Side-chain swaps in a minibinder against a Methylobacteriaceae kinase

The target is a kinase from Methylobacteriaceae: MDVEASPRRQRVVGLIGCPGAGKTTYARRYDPLQGWVHLTLDDLRQTFWPPDRQVYWQVRRTGWDEGARGLLHGVKVAALDAALAAGFNVVMADTHLTREVFEAELQVIEQYGLSVEWKVFDLSWEMLLARDEARREIDPSHCQPEYVLRLAYEAFRASGAWWRSLPADQVELIEP

The starting minibinder: MLTSKERRIALEGFQRVDDINANDQKLDYEELLQEVKEAFERNGFNYTDEEVREKSEKFIAEIL

This is the structural model for those sequences.
């Protein structure tokens, strides 16, 4: 086995932020050659329902079907468990806007005695919208309707958003 | 998490929003939330504006 137990504990990194906040780019610092497994729901969606580029939002809308959502999260949880059991570090580059959606992932991590290092991407609405508009000009098939971005932003910014109650030593605010 | 019935109703509202936007009638955020609120009302749920906002945000978080 080329993966060895580090003298340090395994690490789990979780990203929190709206679509277009820079999570995917930031996640690249976690090098697979240094034992990092990358898990995202977007990768799984593209595996199960490989769209051409102009139907990306329709692929994401499969999460509105309870069975498809269950499949996506069930596979992510199983992959997380397998990766941690094998001694890998894990980075989860999903939005993580609502704790309830990822509760099963958190329970798996807790079973290994690990906590998550959270990286929070706190962008203004104006910045998010500008990034979304720029992406539309380059790759419109990978954008969501503006109202979806706005709802994500409001969920992220809510005074009761779950990440706001995370212990300060588990959270790093990431500058754009 | 939303109940299965609540998800179907919220989806009805969002599908209405998608239809409106496809006809170049741009909705602002409050108008979007009003469409979702009306979907709940048509189905017998008289939620407050804040409850509708919270359910709409939660539903989107479930698919992102």
């Amino acid at each position: 086995m080329d993966v060895e137990a580090s003298p340090r504990r395994q690490r789990v990194v979780g990203l929190i932020g709206c679509p277009g906040a820079g999570k995917t780019t930031y996640a690249r610092r976690y090098d697979p050659l240094q034992g990092w497994v990358h898990l995202t729901l977007d990768d799984l969606r593209q595996t199960f329902w490989p769209p051409d580029r102009q139907v990306y939002w329709q692929v994401r809308r499969t999460g509105w079907d309870e069975g498809a959502r269950g499949l996506l999260h069930g596979v992510k949880v199983a992959a997380l468990d397998a990766a941690l059991a094998a001694g890998f570090n894990v980075v989860m580059a999903d939005t993580h806007l609502t704790r309830e959606v990822f509760e099963a992932e958190l329970q798996v991590i807790e079973q290994y005695g690990l906590s998550v290092e959270w990286k929070v991407f706190d962008l203004s609405w104006e910045m998010l919208l500008a990034r979304d508009e720029a992406r539309r000009e380059i790759d419109p098939s990978h954008c969501q309707p503006e109202y979806v971005l706005r709802l994500a932003y409001e969920a992220f910014r809510a005074s009761g958003a779950w990440w706001r109650s995370l212990p300060a030593d588990q959270v790093e605010l990431i500058e754009p | 998490m939303l109940t299965s019935k609540e998800r179907r109703i919220a989806l009805e509202g969002f599908q209405r929003v998608d239809d409106i936007n496809a006809n170049d009638q741009k909705l602002d955020y409050e108008e979007l939330l009003q469409e979702v609120k009306e979907a709940f009302e048509r189905n017998g749920f008289n939620y407050t504006d804040e409850e509708v906002r919270e359910k709409s945000e939660k539903f989107i978080a479930e698919i992102l």

All structures and binding outcomes here are computed predictions, and none has been measured in an experiment.

1. What does E57->R do in the binder's third helix, where the glutamate lies against target E154 and A155? The variant comes out ahead in the prediction and becomes the working design. The arginine keeps both neighbours, while target E154 gains a salt bridge from binder R53 and a hydrogen bond from binder Y29. Removing a negative charge beside E154 probably helps.

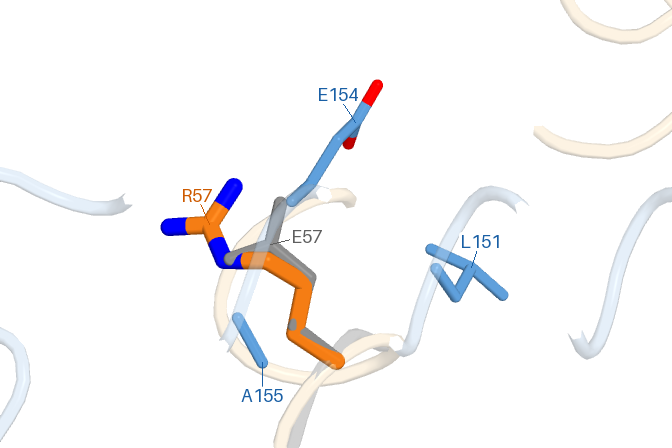
E57->R beside target L151, E154 and A155, with the old side chain gray, the new one orange and target residues blue. Dashes in these pictures mark polar contacts in a single prediction; the text goes by what most predictions agree on, which may be fewer bonds.

2. How does F14->Y fare in the first helix, where the phenylalanine meets target W64, Y147 and L151? It is inferior by the score, so F14 stays. The pose shifts, the tyrosine misses W64, and binder D18 loses its hydrogen bonds to target W57 and Y147. The added hydroxyl may be hard to accommodate among these largely nonpolar groups.

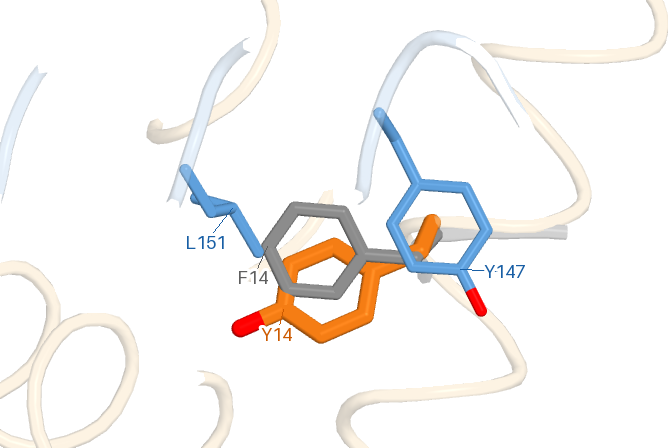
F14->Y near target Y147 and L151, with the old binder laid onto the new pose.

3. What follows from R7->E, given that this first-helix arginine rests against the similarly charged target R69? The variant falls far behind in the prediction and is dropped. The glutamate forms salt bridges with target R60 and R69, which look favorable, so the contacts do not explain the loss.

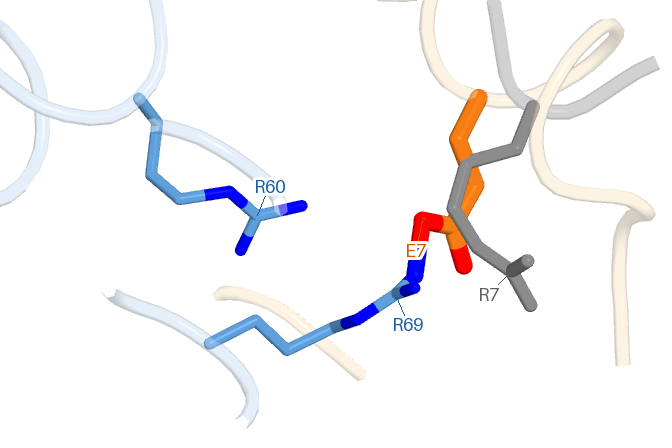
R7->E with target R60 and R69.

4. Binder Y29, in the second helix, touches target R150, L151 and E154 and hydrogen-bonds to the last, so what does Y29->F do? It proves superior by the score and is carried forward. The ring gives up the hydrogen bond but keeps its neighbours and adds target Y147, while binder R57 forms a salt bridge with E154. A fully nonpolar ring may settle better on this patch.

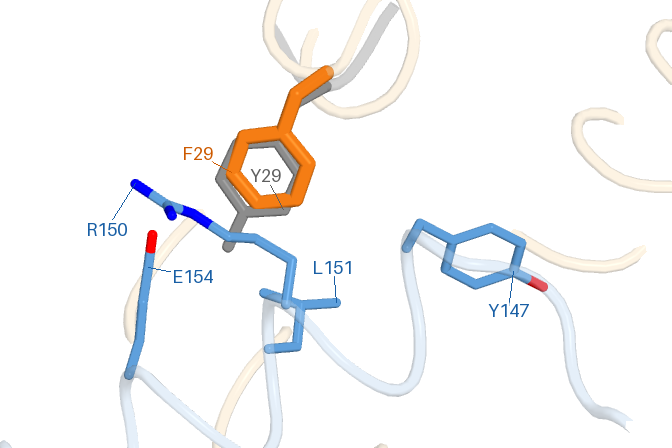
Y29->F among target Y147, R150, L151 and E154.

5. What about R53->Y in the third helix, where the arginine pairs with target E154 but sits near the positive target R150? The prediction is about level, and R53 stays. The tyrosine lies against E154 and hydrogen-bonds to it, while the salt bridges from binder positions 53 and 57 disappear. New contact and reduced repulsion may offset the lost attraction.

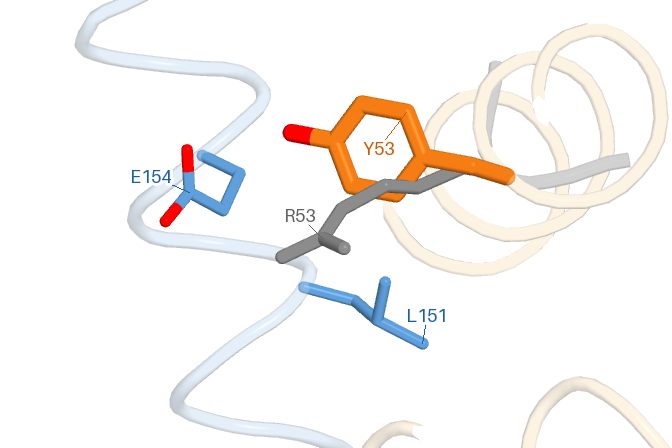
R53->Y beside target L151 and E154.

6. How do Q15->D and S56->R fare together, when Q15 in the first helix only grazes target R61 and S56 in the third sits against target L151? The pair is far inferior by the score, and neither swap is kept. The binder can no longer be placed reliably, leaving no contacts to interpret. A bulky arginine might crowd L151, but either swap could be responsible.

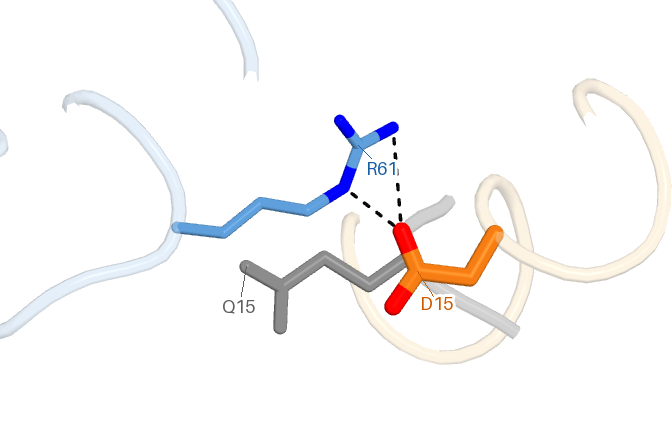
Q15->D near target R61.

7. What happens with M1->R at the binder's N-terminus, where methionine touches target E100 and makes a backbone hydrogen bond to it? The score hardly moves, and the working design keeps M1. Despite its complementary charge, the arginine finds no lasting target contact, perhaps because the chain end is mobile.

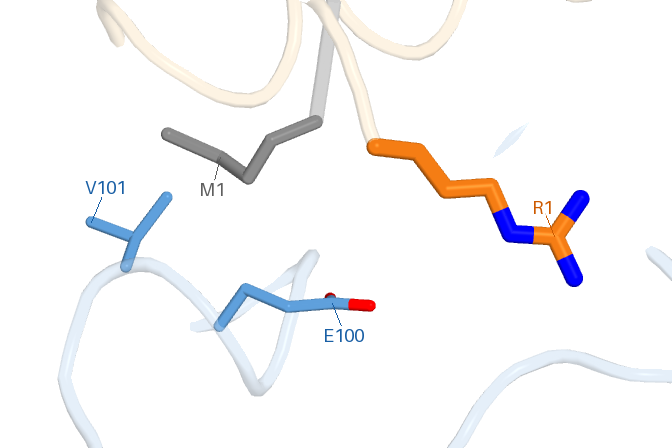
M1->R near target E100 and V101.

8. What comes of combining R7->F and L11->R in the first helix, where R7 pairs with target E66 and leans on target R69, and L11 touches target W64? This variant comes out ahead in the prediction, and both swaps join the working design. F7 lies against W64 and R69, while R11 keeps the W64 contact and hydrogen-bonds to that residue's backbone. Binder R8 takes over the salt bridge to E66. Fuller coverage of the tryptophan and less repulsion from R69 are plausible reasons, though neither swap can be credited alone.

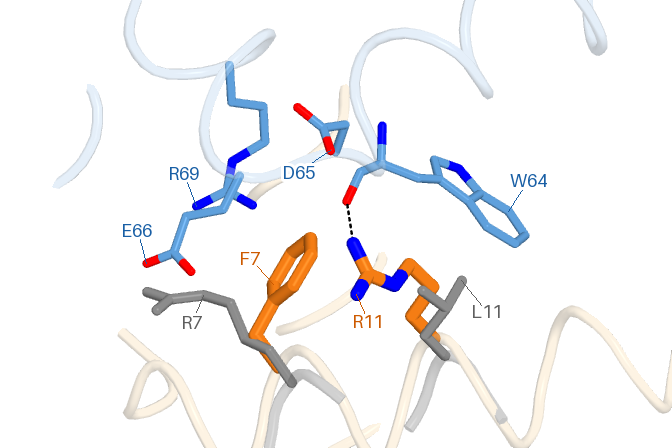
R7->F and L11->R with target W64, D65, E66 and R69.

9. Does D28->T matter, at a binder loop position with no consistent target contact? The variant is roughly even by the score and is not adopted. Threonine does not engage the target either, which probably explains why losing the charge has so little effect.

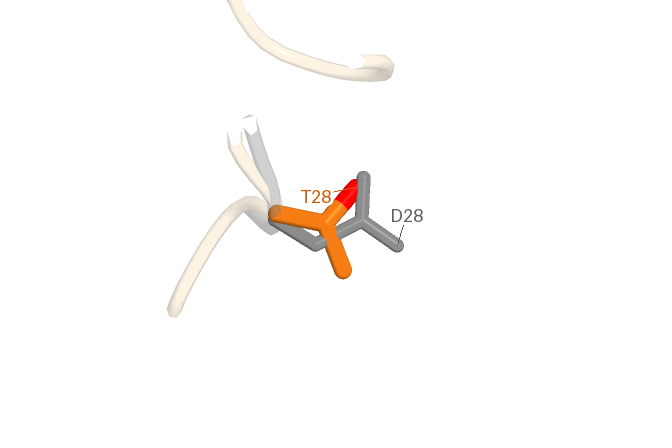
D28->T, with no target residue near enough to draw.

10. What is the effect of D19->E, which lengthens a first-helix side chain that has no stable hold on the target? The prediction stays much the same, so D19 remains. The glutamate carries the same charge, and its extra reach apparently finds no partner.

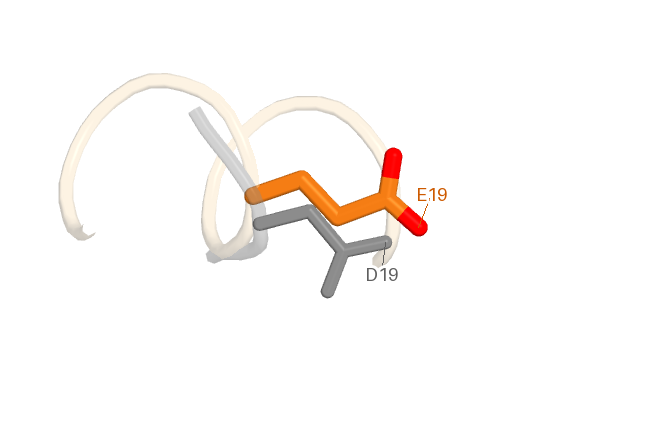
D19->E, with no target residue within drawing range.

11. Binder R57 touches target A155 and forms a salt bridge with target E154, so how does R57->Q compare? It about ties with the working design, which keeps R57. Glutamine rests against E154 and hydrogen-bonds to it, suggesting that a neutral side chain serves as well here as a positive one.

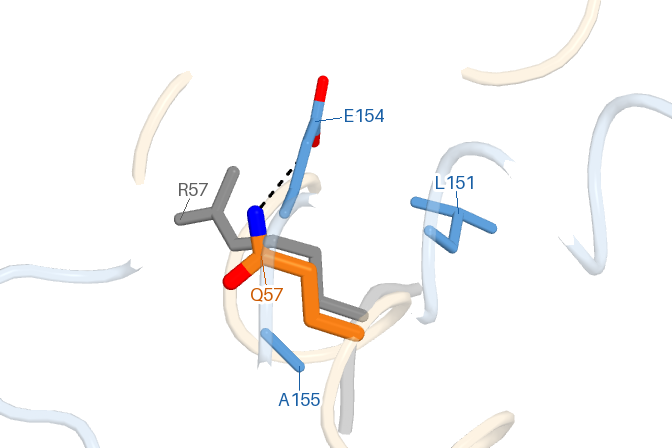
R57->Q beside target L151, E154 and A155.

12. What do E30->D and I63->V do together, when E30 in the second helix has no regular target partner, and I63 in the third touches target W64 and makes a backbone hydrogen bond to target R45? The score is essentially unchanged, and neither is carried forward. D30 stays out of contact, while V63 preserves both interactions and adds target G63. The smaller branched side chain seems able to do the same job.

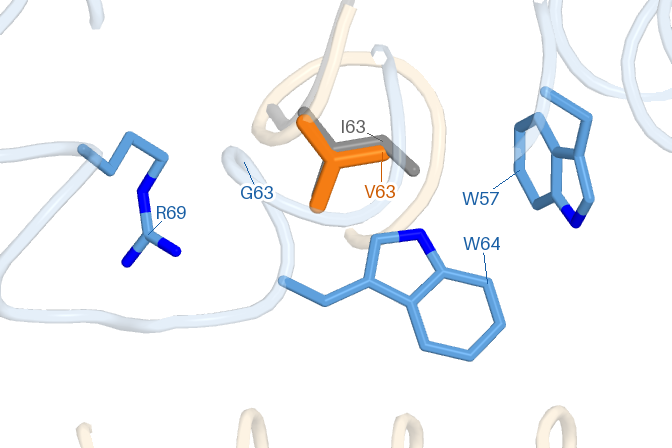
I63->V among target W57, G63, W64 and R69.

13. How does Q15->A turn out, where the binder's glutamine just brushes target R61 and W64? It comes out about level in the prediction, and Q15 stays. Alanine makes similarly faint contact, so the amide probably contributes little.

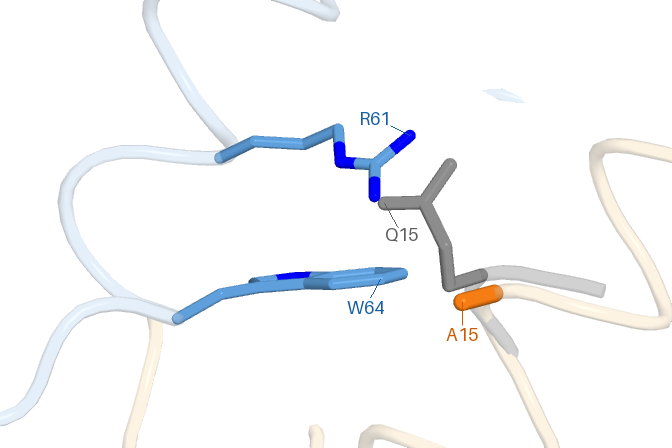
Q15->A near target R61 and W64.

14. What if F7->E replaces the binder ring lying against target W64 and R69? The variant comes out behind in the prediction, and F7 is retained. Glutamate pairs with R69 but leaves W64 and sits near the negative target E66, which loses its salt bridge to binder R8. Lost packing and repulsion may both contribute. Glutamate also trailed arginine here, so pairing with R69 appears insufficient to make an acid suit this position.

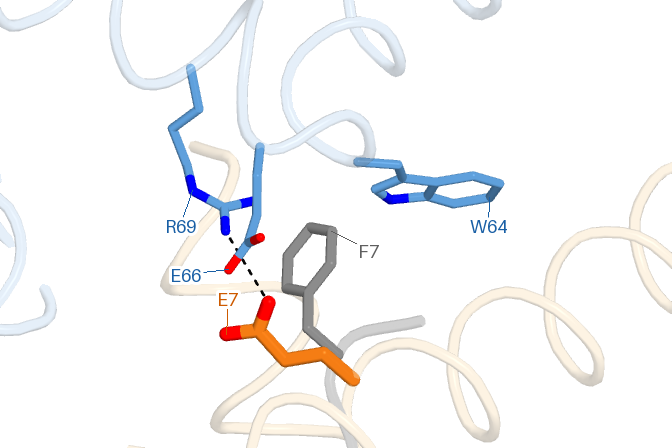
F7->E with target W64, E66 and R69.

15. Where does L32->Y land, given that this second-helix leucine touches target Y147? By the score it is inferior, and the working design keeps L32. Tyrosine touches the same residue, so the contacts offer no explanation, though its bulk or hydroxyl may fit less comfortably.

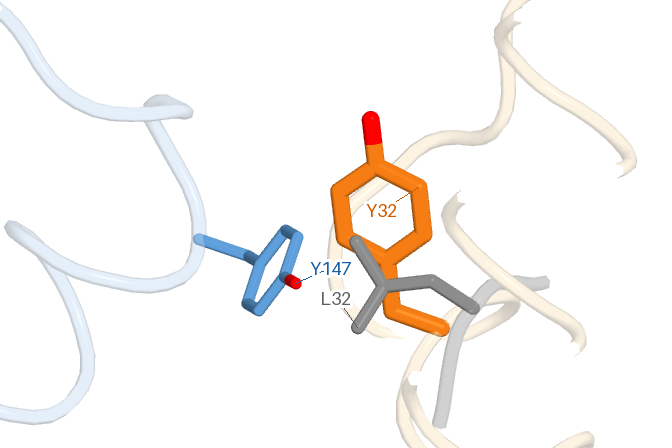
L32->Y beside target Y147.

16. What results from R57->A, which trims the binder side chain that touches target A155 and pairs with target E154? The prediction shows no real difference, and R57 stays. Alanine contacts target L151 and A155, while binder R53 settles against E154. Since arginine, glutamine and alanine perform alike, the earlier gain at this position probably came from removing glutamate.

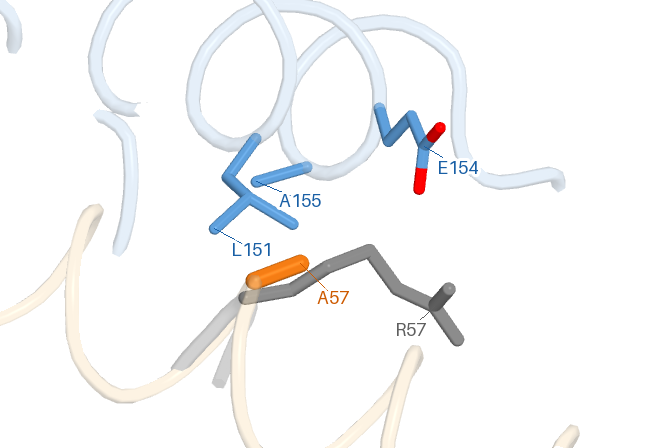
R57->A beside target L151, E154 and A155.

The best design overall carries E57->R, Y29->F, R7->F and L11->R. It comes out far ahead of the start in the prediction, and its interface is modelled with confidence.

Its sequence: MLTSKEFRIAREGFQRVDDINANDQKLDFEELLQEVKEAFERNGFNYTDEEVREKSRKFIAEIL

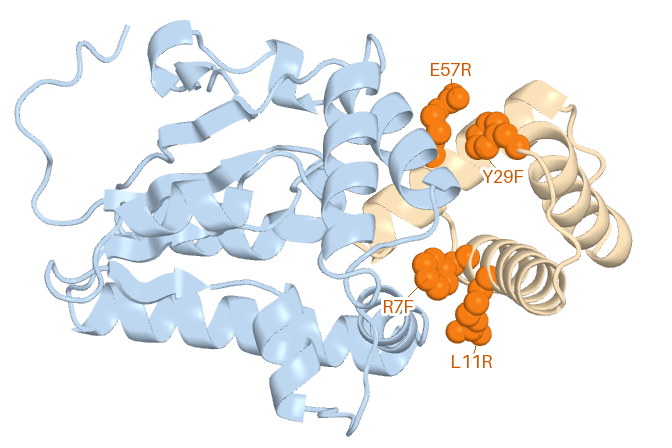
The whole final complex, with the target pale blue, the binder pale orange and side chains that differ from the start as orange spheres.

What does this target want from a binder? The predictions favor nonpolar coverage of target W64 and of the patch around target Y147 and L151. Binder F7, R11, F59 and I63 gather around W64, binder V17, F29, L32 and I60 cover the patch, and binder F14 spans both. Phenylalanine is preferred to tyrosine at binder positions 14 and 29, as is leucine at 32. F7 and R11 are favored as a pair, combining a ring with a long side chain that can hydrogen-bond to the target's backbone.

Polar contacts surround this core in the model: binder S4 and R8 meet target E66, binder D18 meets target R61 and Y147, and binder R53 and R57 meet target E154. Binder position 57 accepts positive or neutral side chains, and the swaps at 1, 19, 28 and 53 make little difference, as do alanine at 15 and the paired conservative swaps at 30 and 63. The predictions argue against glutamate at binder positions 7 and 57, and against combining aspartate at 15 with arginine at 56.